# Mutating a nanobody against a WXG100 family protein

The target is a WXG100 family type VII secretion target from Streptomyces.

Target sequence: MGMNGADLARLRELASKFDGDANQLQGLITSLQTACNDSGGYWTGGKAQQFRAEWESLKPTFDRFVETLRDAGRAARTNADNIDHATN

Starting nanobody, numbered sequentially along the chain: QVQLVESGGGLAKPGGSLRLSCVATGTLPSLNLWGWYRQAPGKDRELVAEILGEFLALYADSVKGRFTISRDDAKNAVYLQMSDLKSEDTAVYYCNIVLIELDPDDVSIDRYWGQGTRVTVSS

In silico complex, binder last:
Amino acid sequence: MGMNGADLARLRELASKFDGDANQLQGLITSLQTACNDSGGYWTGGKAQQFRAEWESLKPTFDRFVETLRDAGRAARTNADNIDHATN
Amino acid sequence: QVQLVESGGGLAKPGGSLRLSCVATGTLPSLNLWGWYRQAPGKDRELVAEILGEFLALYADSVKGRFTISRDDAKNAVYLQMSDLKSEDTAVYYCNIVLIELDPDDVSIDRYWGQGTRVTVSS
């Protein structure tokens, strides 16, 4: 039982992909929050209120998705490091 | 305009299974969040599950381990596989989609609901 070098490299790549995806999703959250904050100064009416309300409602869900990706990246790195140590 | 049509509800016995489907009309922007909600008689509507992209899913604690949300973008569809059904799962189930546009000239978030499909779990 064990992971060969190619499998270990793929696990490390997966960890990096999770981290990168987390950074991209955090960027999306920041963009939506900036749009929400900026719109308060010039965008008024029912559509603007709907946008701001929907974003505030969605933000906790998106924050949890970012944490899920970061946890997955951390778990993948830890597993790769543990396997690497055990086989070398 | 997006319209959502749910199907797959019906009567089940405790321990049974059902698969709900929801199909959206029209073309969806690539950034979208599908969800399933439910409303039991006399209760507030509650979130059951949400999915963003291929594998980012969240579940209510009451259904975790029993229900699975999935999506098929080629069919503009979201699914809810319900297993180990309990009487407290009895509700009208609603699919939901949130469409997010971040074009600097057209920033919007739009939420659409289906009309619901009834699920009844009883002996």

All structures and effects here come from computed models of the complex, not from measurements.

Candidate 1. L33F enlarges a CDR1 leucine that rests against target F65. The candidate scores below the starting design, which remains the working design. The phenylalanine variant has no reliable pose, so its contacts are unknown, but a rigid ring may be too bulky here.

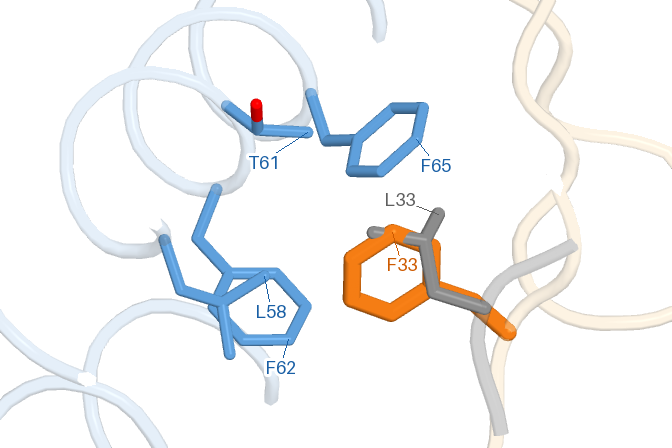
L33F beside target L58, T61, F62 and F65, with the old side chain in gray, the new one in orange and the target residues in blue. Each close-up shows one of several predicted models, with close polar atoms joined by dashes; the text follows the consensus of the predictions, so the two can differ.

Candidate 2. D103G removes a CDR3 aspartate that makes no lasting contact with the target. Predicted affinity rises, and this becomes the working design. Glycine makes no lasting contact either, so contacts do not explain the gain. Lost charge or added backbone freedom may contribute.

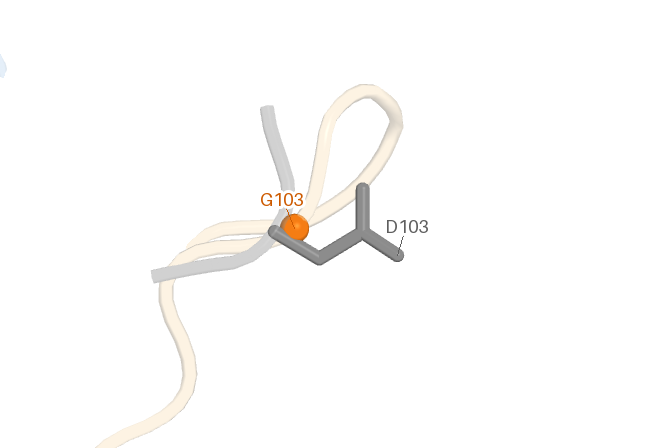
D103G, with no target residue near enough to draw.

Candidate 3. R111D reverses the charge of a CDR3 arginine that lies against target E54 and forms a salt bridge with it. The modelled interface deteriorates sharply, and arginine stays. The variant cannot be placed with confidence. Aspartate cannot make the bridge, which is probably the central loss, and it may also repel the glutamate.

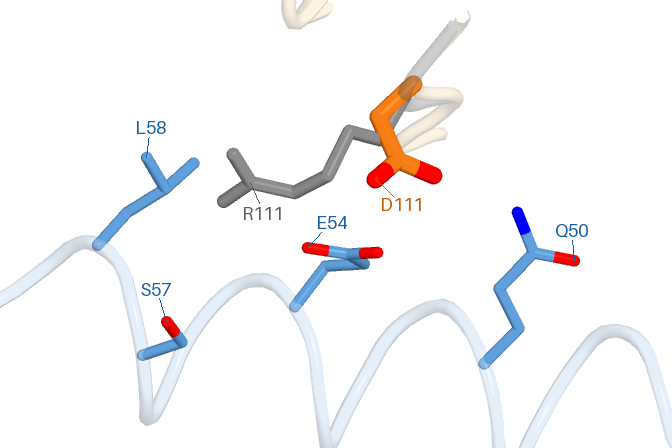
R111D laid onto the earlier design's pose, near target Q50, E54, S57 and L58.

Candidate 4. R111L replaces the same partner of target E54 with a hydrophobic residue. It scores far below the working design and is dropped. Again no dependable pose emerges. Since leucine is uncharged, repulsion alone cannot account for both results, and the positive charge itself seems to matter.

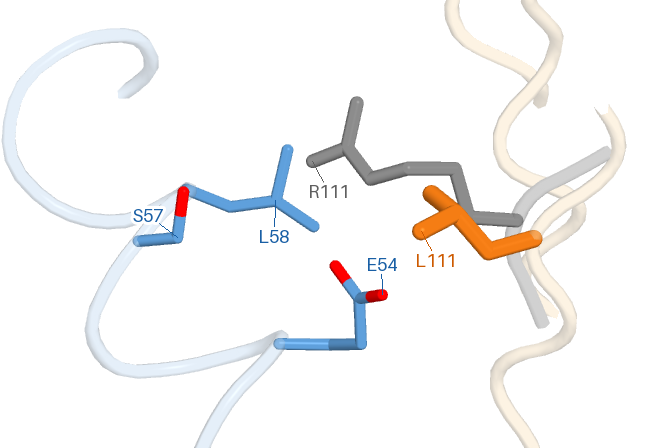
R111L laid onto the earlier design's pose, near target E54, S57 and L58.

Candidate 5. L56V shortens a CDR2 leucine that contacts target F65 and L69. The mutation is predicted to be harmless but offers no advantage, so leucine is retained. Valine reaches both partners, suggesting that a somewhat smaller hydrophobic group suffices.

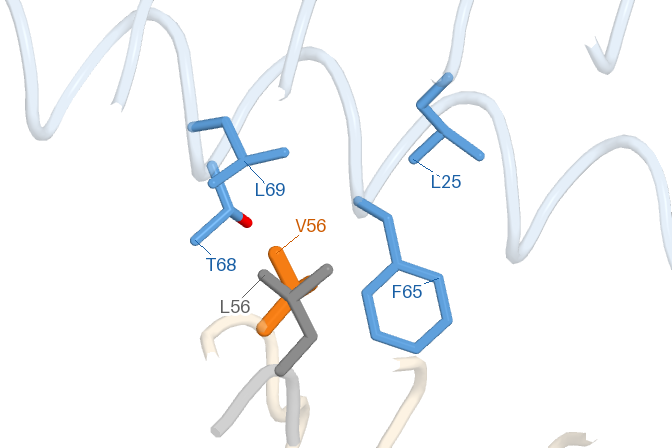
L56V among target L25, F65, T68 and L69.

Candidate 6. V98T exchanges a methyl group for a hydroxyl in a CDR3 valine that sits against target L58. Predicted affinity falls steeply, and valine stays. The variant's placement is uncertain. Because the two side chains are nearly the same shape, polarity is the likely cause: a leucine side chain offers a hydroxyl no hydrogen-bond partner.

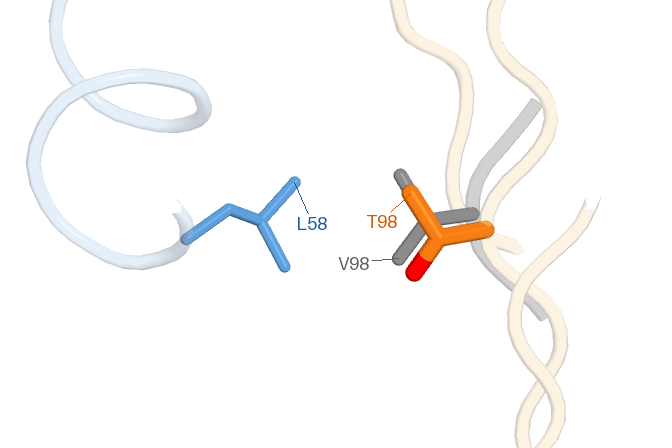
V98T next to target L58.

Candidate 7. L31A trims a CDR1 leucine that meets target L28. The mutation is predicted to be harmful and is set aside. Alanine holds no consistent contact with the target, apparently being too short to span the gap.

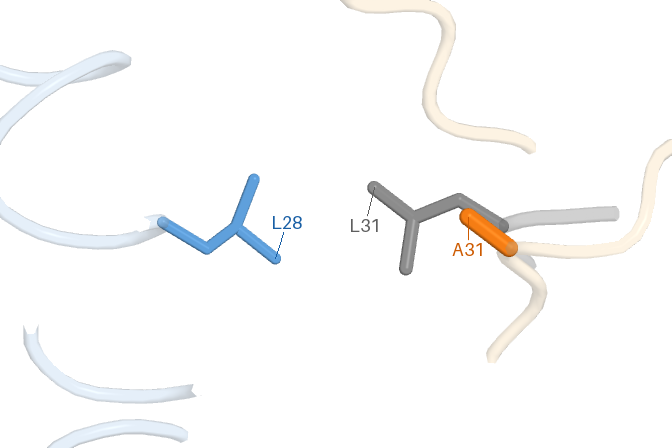
L31A next to target L28.

Candidate 8. L52I moves the branch point of a CDR2 leucine nestled among target L25, F62 and F65. It scores below the working design, which is kept. Isoleucine retains both phenylalanines but loses L25. New contacts elsewhere do not compensate: binder E50 forms a salt bridge with target R64, and binder L56 and L102 reach target T68 and L28, respectively. Side-chain shape appears to matter at this position.

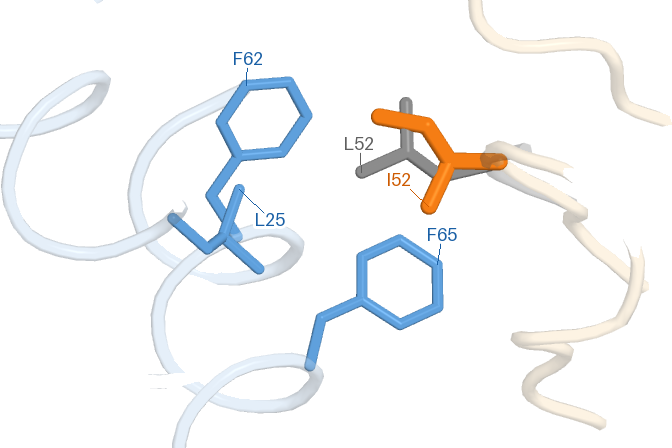
L52I among target L25, F62 and F65.

Candidate 9. L31N puts a polar amide in place of the leucine that contacts target L28. The modelled interface deteriorates, so leucine remains. Asparagine only grazes L28. Taken with the alanine result, this suggests a need for both reach and a nonpolar surface.

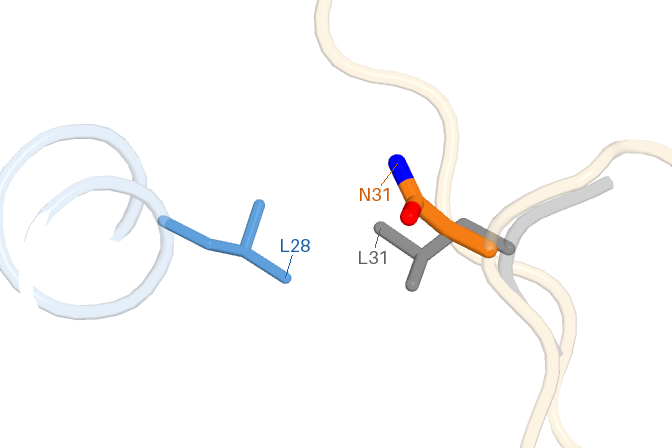
L31N next to target L28.

Candidate 10. L102F introduces a ring where a CDR3 leucine rests on target L32. Predicted affinity is essentially unchanged, and the mutation is not adopted. Phenylalanine spreads across target L28, S31 and L32. There seems to be room for it, but wider contact brings no evident benefit.

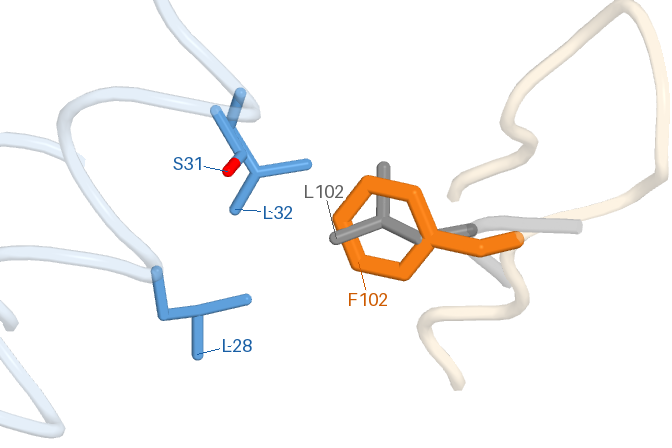
L102F beside target L28, S31 and L32.

Candidate 11. L58N makes a CDR2 position polar where the binder's leucine contacts target T61, R64 and F65. The mutation is predicted to be helpful and joins D103G in the working design. Asparagine keeps only F65, while binder L56 gains target T68 and binder L33 loosens from target F65. These shifts do not readily explain the gain, though an amide may suit the polar surroundings of T61 and R64.

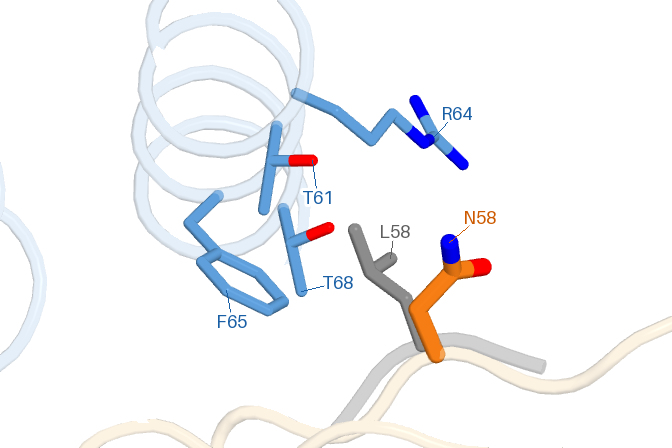
Binder mutation L58N near target T61, R64, F65 and T68.

Candidate 12. R111S substitutes a small polar residue for the arginine that pairs with target E54. Predicted affinity falls a long way, and arginine is kept. No trustworthy pose is found. Acidic, hydrophobic and neutral polar replacements all fare poorly, pointing to the salt bridge that none can form.

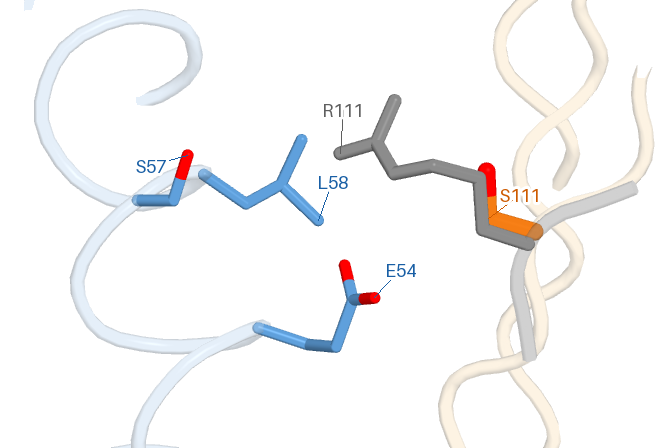
R111S near target E54, S57 and L58.

Candidate 13. L33G removes a CDR1 side chain that now only brushes target L58, T61, F62 and F65. The candidate scores far below the working design and is discarded. Its pose is unresolved, and such light contacts hardly explain so large a loss. With phenylalanine also disfavored, leucine may be the size needed to support the nanobody's own binding surface.

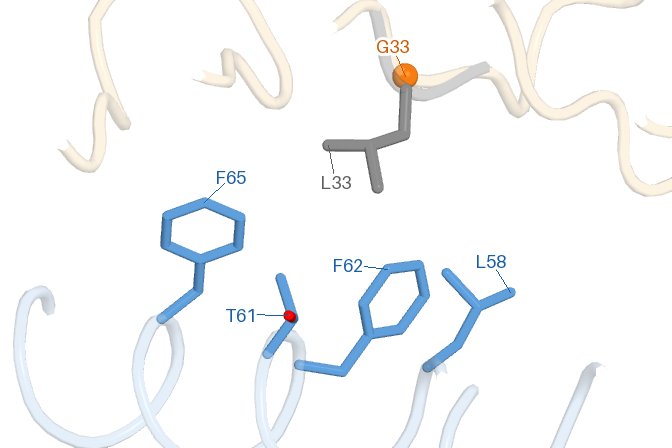
L33G laid onto the earlier design's pose, near target L58, T61, F62 and F65.

Candidate 14. V107P places proline at a CDR3 position where valine contacts target A35 and F51. The mutation is predicted to be harmful, so valine stays. Proline keeps F51 and trades A35 for W43 in a target loop, while binder L102 picks up target L28. Proline restricts the backbone and lacks an amide hydrogen, which may unsettle CDR3.

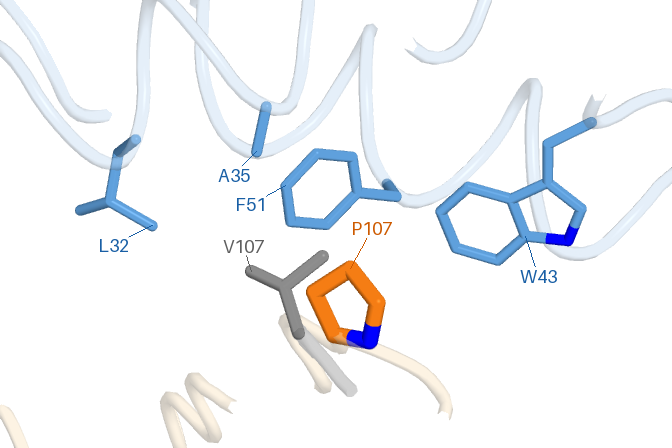
V107P among target L32, A35, W43 and F51.

Candidate 15. L31G strips away the CDR1 side chain that meets target L28. The modelled interface deteriorates severely, and leucine is retained. The variant has no well-defined pose. Glycine probably forfeits the same hydrophobic contact as alanine and asparagine, and it may also make the loop more flexible.

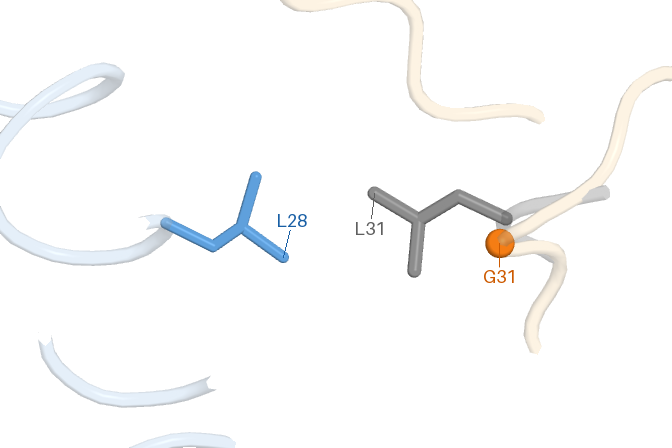
L31G laid onto the earlier design's pose, next to target L28.

Candidate 16. F55Y adds a hydroxyl to a CDR2 phenylalanine that has no stable contact with the target. Predicted affinity rises, and the mutation enters the working design. Tyrosine lies against target F18 and L69 and hydrogen-bonds to target D21, although binder L56 loses target T68 and binder V107 loses target A35. The hydrogen bond probably anchors the ring against its hydrophobic neighbors.

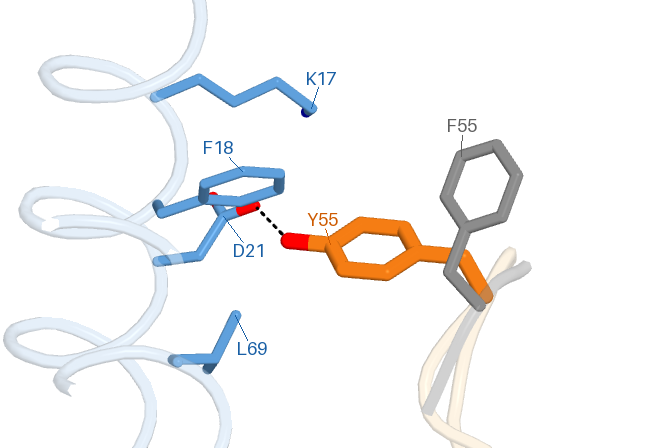
F55Y beside target K17, F18, D21 and L69.

The best design combines F55Y, L58N and D103G. It scores far above the starting nanobody, and its interface is predicted with moderate confidence.

Final sequence: QVQLVESGGGLAKPGGSLRLSCVATGTLPSLNLWGWYRQAPGKDRELVAEILGEYLANYADSVKGRFTISRDDAKNAVYLQMSDLKSEDTAVYYCNIVLIELGPDDVSIDRYWGQGTRVTVSS

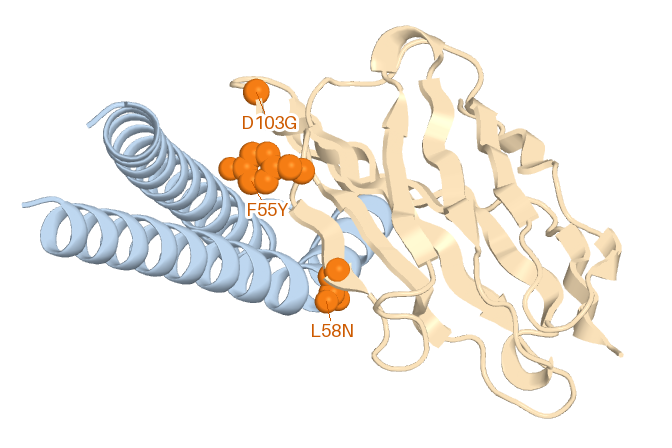
The final complex, with the target in pale blue, the nanobody in pale orange and the side chains that differ from the start as orange spheres.

The predictions favor a binder that covers this target's hydrophobic helical surface with well-fitted aliphatic side chains. Binder L31 meets target L28, binder L52 fits among target L25, F62 and F65, and binder V98 sits on target L58. Binder V107 contacts target F51, and binder L33 seems to provide support. Binder I100 (on target L32 and F62) and I109 (on target F51, E54, W55 and L58) extend this surface but were not varied. There is some latitude at binder position 56, which accepts leucine or valine, and at 102, which accepts leucine or phenylalanine.

Polar groups are favored at particular sites: arginine at binder position 111 for target E54, tyrosine at 55 for target D21, and asparagine at 58 beside target R64 and F65. Glycine is preferred to aspartate at binder position 103. In the binder, the predictions argue against losing the positive charge at 111, shrinking 31, making 31 or 98 polar, and placing glycine or phenylalanine at 33, isoleucine at 52 or proline at 107.